User: The target is small ribosomal subunit protein bS6, from the Bacteroidota/Chlorobiota group: MAQKYQYELTYVISGVVKQNQVDDIVRKVNHLIESNDGDVLEVDEWGNQRLAYEIDRKRSGYYVNMYFQAPGELVPRLERELDINDDVLRYLTLRMDAKMRRHYEQRKKRRAQEAAEEEAADESDEE

The starting design is a 64-residue minibinder: MTIEELFDLFEKIVKNYPNADYFIQAVEILANFPDKLEEYISLYFPEYAEAGKKVVEALRKLNQ

The predicted pose of the binder on its target:
Amino acid sequence: MAQKYQYELTYVISGVVKQNQVDDIVRKVNHLIESNDGDVLEVDEWGNQRLAYEIDRKRSGYYVNMYFQAPGELVPRLERELDINDDVLRYLTLRMDAKMRRHYEQRKKRRAQEAAEEEAADESDEE
Amino acid sequence: MTIEELFDLFEKIVKNYPNADYFIQAVEILANFPDKLEEYISLYFPEYAEAGKKVVEALRKLNQ
């Protein structure tokens, strides 16, 4: 039975990787999800962060937080791809329950309102 | 005390509880963001609320 679930994925890319290489990794993750009956809902790059402790002897990491929907069997395949990538230091995939889905939807609604307000302000400056 | 020693201690405390592996992984990935970790624990790991408070407090002290 191919039931889909919502997931929150956080992964950390080595801080020595250039932005174009970060973009390639993010693109590969998104493609894997969408190629395996999944849907990427949102990608939120938290950016490069100085680490309070070393991860695999690295003192900086680029954090990517994302939400997606997929059949459960995708998750082991996705995690294998992250495991074999030497530039990915850590990852965590959590399945969202109803409380987390409500929290996610509320945050999405707030961001959409903020974006609409900024767009309206920019248009008011036109001649 | 180092962050690695803190992780070893908490791993020993929680290893016999259900879903402890995911809780430990969340602490490890979010150790540098104690406010975000606190939010994750309240949403994903409410059964670890007491242990989570101690870990978050310890991480805040180590980040100072």

How does it sit?

Reply: Every structure and outcome here comes from modelling, not measurement. The binder's second and third helices lie against the target's sheet. Binder Ile29, Tyr40 and Tyr44 cover strand residues, while Leu43 reaches a target helix. From here on, edited residues are the binder's and the partners they touch are the target's.

User: Leu43 rests against Lys99, Met100 and His103. What does Leu43Phe do?

Reply: It brings a predicted gain and becomes the baseline. Phenylalanine touches the same three residues, and its broad ring probably covers them more fully.

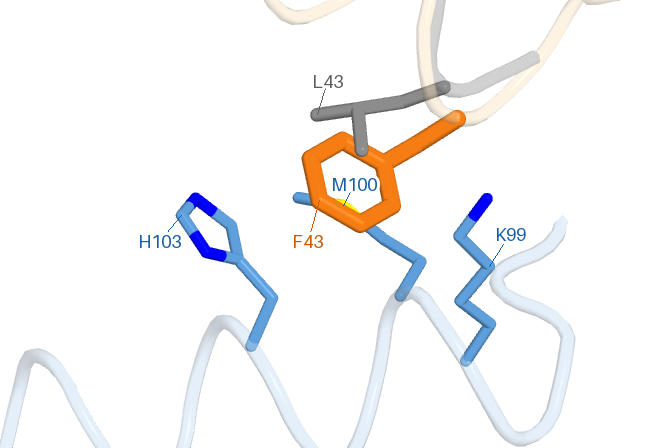
Leu43Phe beside Lys99, Met100 and His103, with the old side chain gray, the new one orange and target residues blue. These views use one predicted model apiece and draw its polar contacts as dashes; only those that persist from model to model count as bonds in the text.

User: And Glu28Val + Asn32His + Phe43Asn? Glu28 hydrogen-bonds to Tyr53, Asn32 to the Arg50 backbone, and Phe43 has those helix contacts.

Reply: That step is a large predicted loss. His32 adds backbone bonds, but Val28 forfeits its hydrogen bond and Asn43 reaches only Met100. Less nonpolar cover on the target helix may contribute.

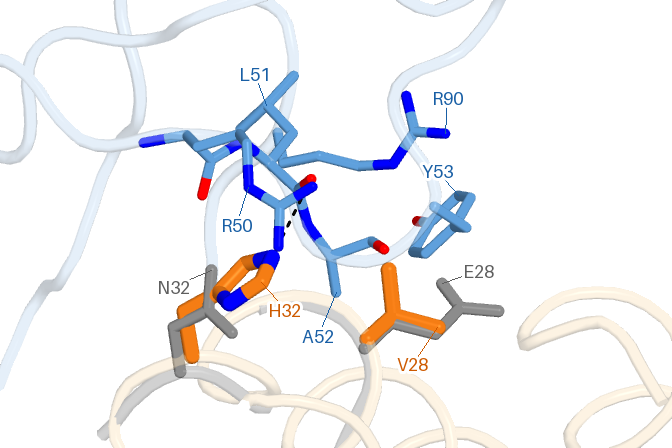
Asn32His and Glu28Val with target Arg50, Ala52, Tyr53 and Arg90.

User: What about Glu28Tyr + Glu39Gln + Tyr40Ala? Glu28 meets Tyr53, and Glu39 binds His103 and Arg107. Tyr40 hydrogen-bonds to Glu8 and Thr10 and lies against Leu92 and Leu94.

Reply: A predicted loss. Tyr28 stays on Tyr53, Gln39 drops the Arg107 salt bridge, and Ala40 makes no lasting contact. Removing tyrosine's ring and hydroxyl is a likely cause, though not an isolated one.

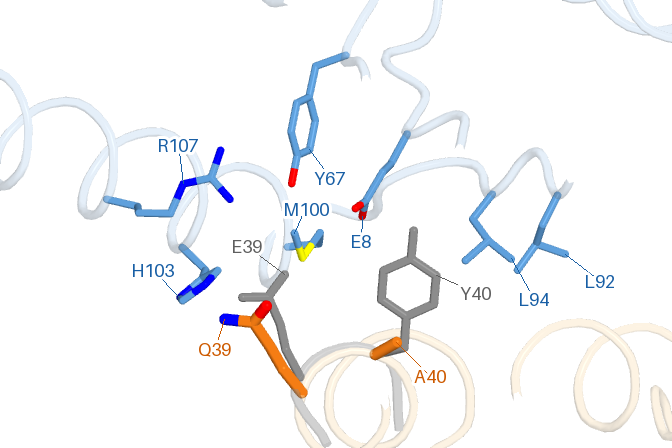
Glu39Gln and Tyr40Ala near target Glu8, Leu94, His103 and Arg107.

User: Phe33 touches Trp46, Gln49 and Tyr63. With Glu28 on Tyr53 and Phe43 on the helix, how does Glu28Lys + Phe33Lys + Phe43Leu fare?

Reply: The prediction is essentially unchanged. Lys28 bonds to Tyr53 through backbone, Lys33 keeps only Trp46, and Leu43 only His103. Binder Ile29 picks up Thr10 and Val12, perhaps compensating.

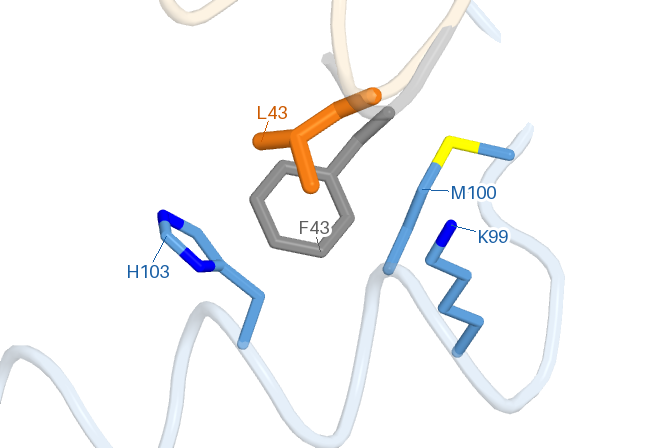
Phe43Leu with target Lys99, Met100 and His103.

User: Consider Asn32Ala + Lys36Leu + Glu39Val. Asn32 holds the Arg50 backbone, and Glu39 holds His103 and Arg107. Lys36 pairs with Glu8, bonds to Tyr67 and leans on Trp46.

Reply: The result is a predicted loss. Ala32 merely grazes the target, Leu36 retains only Trp46, and Val39 loses steady contact. Nonpolar side chains cannot supply the missing salt bridges and hydrogen bonds, which probably matters.

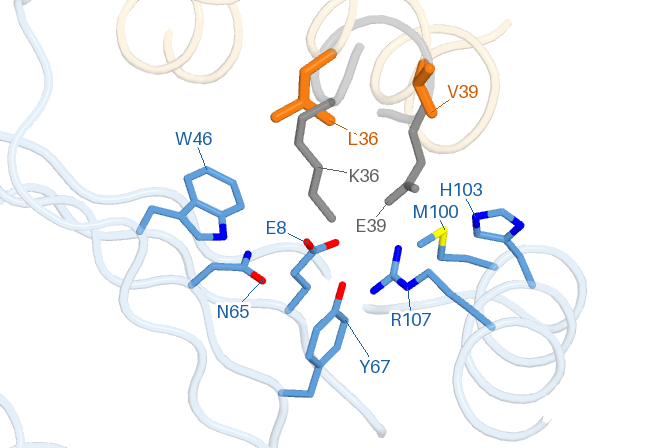
Lys36Leu and Glu39Val near target Glu8, Trp46, Tyr67 and Arg107.

User: Asn32Gln + Phe33Tyr + Phe43Ala alters the contacts with Arg50, the Trp46 patch and the helix, respectively. What happens?

Reply: A large predicted loss, with no reliable placement of the binder. Alanine probably leaves the helix uncovered, but there are no new contacts to interpret.

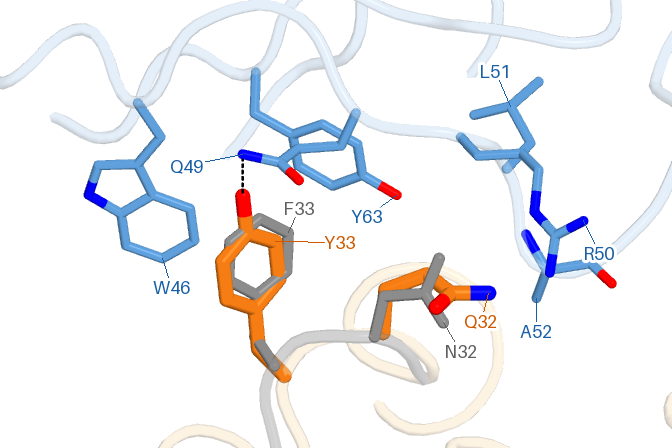
Asn32Gln and Phe33Tyr with target Trp46, Gln49, Arg50 and Tyr63.

User: Lys36 and Tyr40 both engage Glu8, and Phe43 sits on Met100. What comes of Lys36Gly + Tyr40Pro + Phe43Met?

Reply: The predicted loss is large, and the binder's position is uncertain. Glycine and proline remove two partners of Glu8 and may also destabilize the binder's third helix.

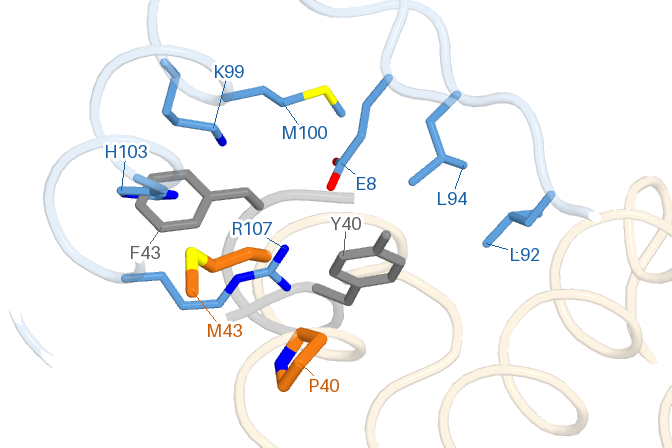
Tyr40Pro and Phe43Met near target Glu8, Leu94, Met100 and His103.

User: Tyr44 hydrogen-bonds to Glu8 and nestles against Leu94, Met96 and Met100. How about Tyr44Arg?

Reply: This single edit gives a large predicted loss, without a dependable binding mode. Arginine could in principle pair with Glu8, but its charge presumably suits the greasy pocket poorly.

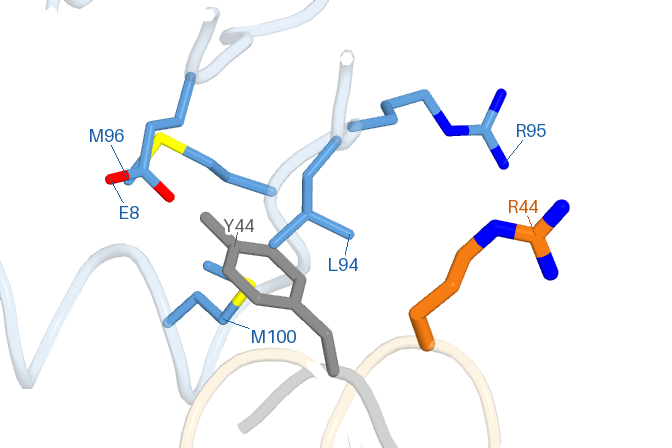
Tyr44Arg with target Glu8, Leu94, Met96 and Met100.

User: Ile3 touches Ala52. And Ile3Val?

Reply: It is neutral in the prediction, so the baseline stays. Val3 only brushes Ala52, suggesting that this contact contributes little.

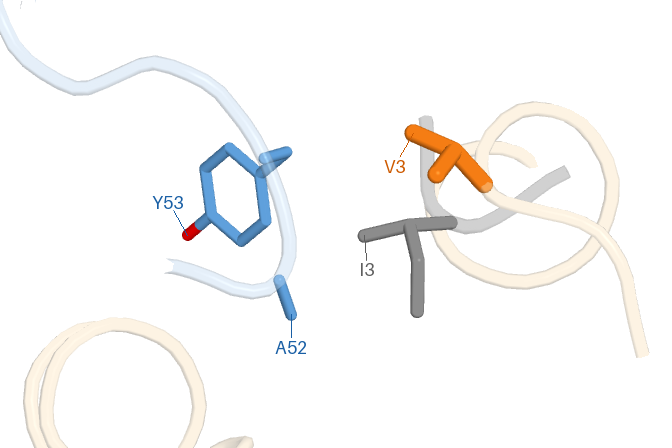
Ile3Val beside target Ala52 and Tyr53.

User: Take Tyr22Ala + Asn32Leu + Phe43Leu. Tyr22 skims Leu92, Asn32 bonds to the Arg50 backbone, and Phe43 covers the helix.

Reply: They produce a large predicted loss. Ala22 still skims Leu92 and Leu43 keeps all three partners. Leu32 lies against Leu51 and Ala52 without the hydrogen bond. These modest contact changes do not explain so large a drop.

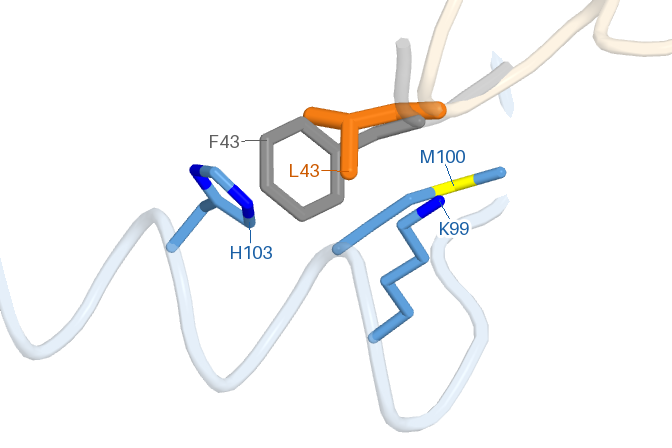
Phe43Leu against target Lys99, Met100 and His103.

User: What of Ile3Gln + Ile29Asp + Tyr44Ser? Ile3 touches Ala52, Ile29 meets Tyr63, Arg90 and Tyr91, and Tyr44 fills the pocket by Met96.

Reply: Here comes a large predicted loss, with no trustworthy pose. Placing a charge against the sheet and emptying the pocket could each be responsible.

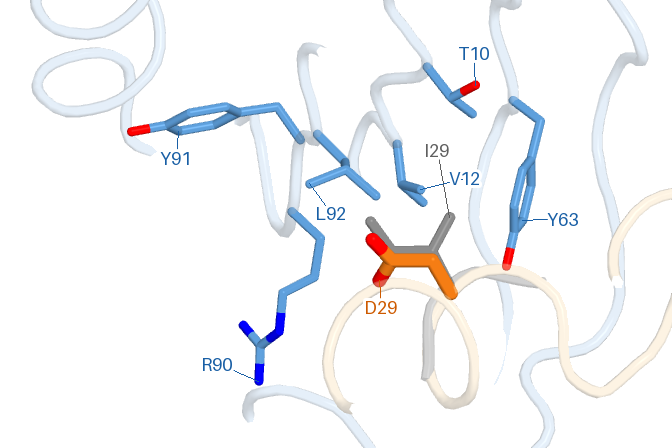
Ile29Asp, overlaid on the baseline's pose, near target Tyr63, Arg90, Tyr91 and Leu92.

User: Ala26 and Ala31 hardly reach Leu92 and Ala52, respectively, while Glu28 bonds to Tyr53. What does Ala26Val + Glu28Lys + Ala31Met do?

Reply: It yields a predicted gain, and all three edits enter the baseline. Val26 now presses on Leu92 and Met31 on Ala52, while Lys28 has no steady partner. The larger nonpolar side chains plausibly fill gaps, though credit cannot be divided.

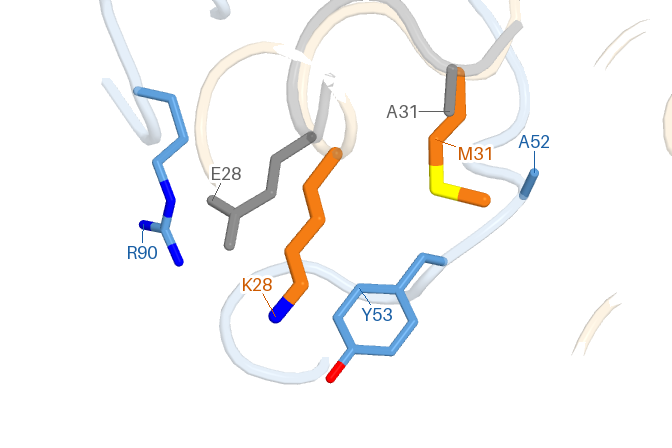
Glu28Lys and Ala31Met with target Ala52, Tyr53 and Arg90.

User: Now Ile3 and Gln25 lack steady contacts, and Ile29 touches Arg90 and Leu92, with a backbone bond to Tyr63. And Ile3Val + Gln25Glu + Ile29Leu?

Reply: A predicted gain follows, making this the baseline. Val3 reaches Tyr53, Glu25 forms a salt bridge with Arg90 despite nearby Glu54, and Leu29 fits against Thr10, Tyr63 and Leu92. Since Ile3Val alone was neutral earlier, the other two are likelier contributors.

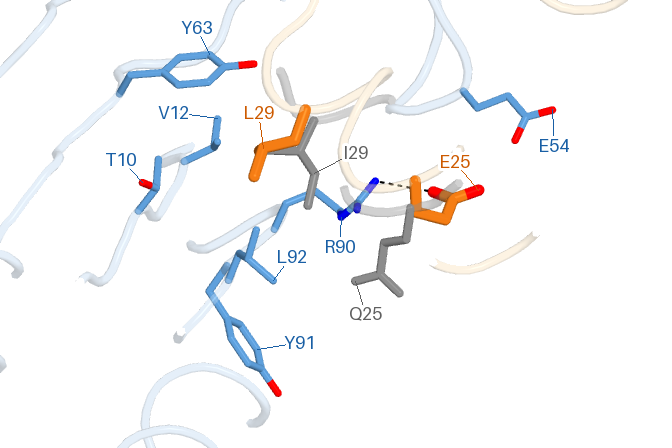
Ile29Leu and Gln25Glu near target Thr10, Glu54, Tyr63, Arg90 and Leu92.

User: How does Lys36Arg + Tyr40Arg + Ala51Ile go? Lys36 engages Glu8, Trp46 and Tyr67, Tyr40 spans Glu8, Thr10, Leu92 and Leu94, and binder Ala51 has no steady partner.

Reply: It gives a large predicted loss. Arg40 takes over the Glu8 salt bridge and Tyr67 bond, leaving Arg36 only Trp46, and Ile51 stays off the target. Abandoning tyrosine's contacts with Thr10 and the leucines is probably costly.

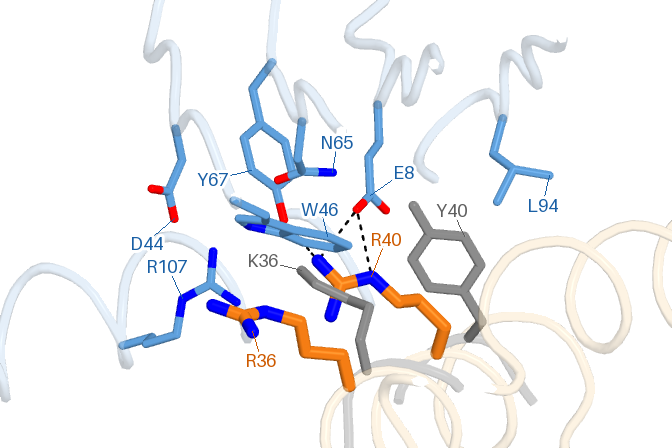
Tyr40Arg and Lys36Arg with target Glu8, Trp46, Tyr67 and Leu94.

User: And Tyr22Lys + Lys36Arg + Tyr40Arg? Tyr22 now rests on Leu92, while Lys36 and Tyr40 share Glu8.

Reply: The prediction shows a loss. Lys22 touches Leu92 and Leu94, but Arg40 again leaves the leucines and displaces residue 36 from Glu8, suggesting the same problem.

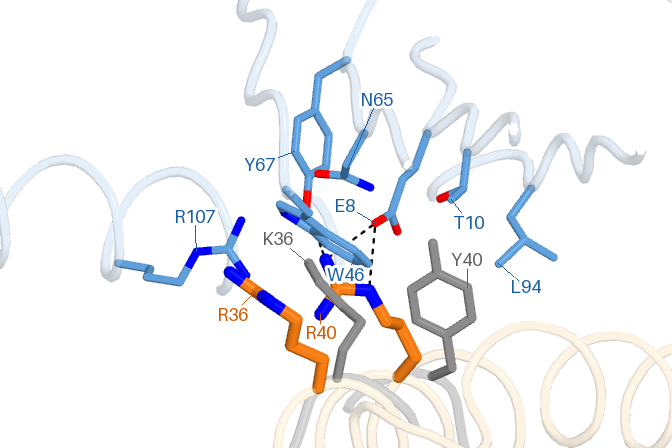
Tyr40Arg and Lys36Arg near target Glu8, Thr10, Trp46 and Tyr67.

User: What about Lys36Arg alone, where lysine contacts Glu8, Trp46 and Tyr67?

Reply: There is no appreciable predicted change, and Lys36 stays. Arginine keeps all three partners, which points toward Tyr40Arg in the two preceding losses.

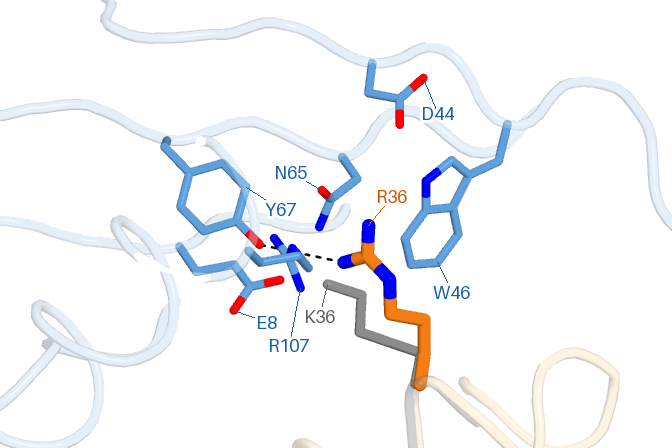
Lys36Arg with target Glu8, Trp46, Tyr67 and Arg107.

User: Which design comes out best?

Reply: The one carrying Ile3Val + Gln25Glu + Ala26Val + Glu28Lys + Ile29Leu + Ala31Met + Leu43Phe, a large predicted gain over the start with a confidently modelled interface: MTVEELFDLFEKIVKNYPNADYFIEVVKLLMNFPDKLEEYISFYFPEYAEAGKKVVEALRKLNQ

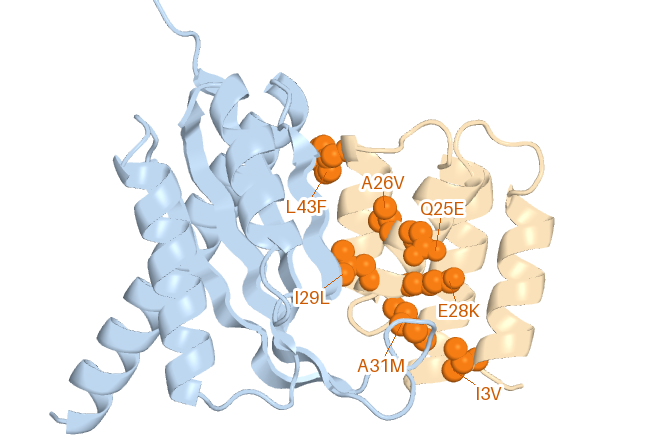
The final complex, with the target pale blue, the binder pale orange and the changed side chains as orange spheres.

User: What does this target want from a binder?

Reply: The predictions favor an aromatic core: binder Tyr40 and Tyr44, covering nonpolar target residues around Leu94 while bonding to Glu8, and Phe43 against the target helix. They also favor nonpolar side chains at binder positions 26, 29 and 31, although these were only changed in combination.

Around that core, they favor lysine or arginine at 36 for the target's Glu8, and more tentatively Glu25 for its Arg90, Glu39 for its Arg107 and Asn32 for its Arg50 backbone. Binder positions 3 and 28 look tolerant. They disfavor arginine at 40 or 44, very small side chains in the aromatic core, and probably glycine or proline within the third helix.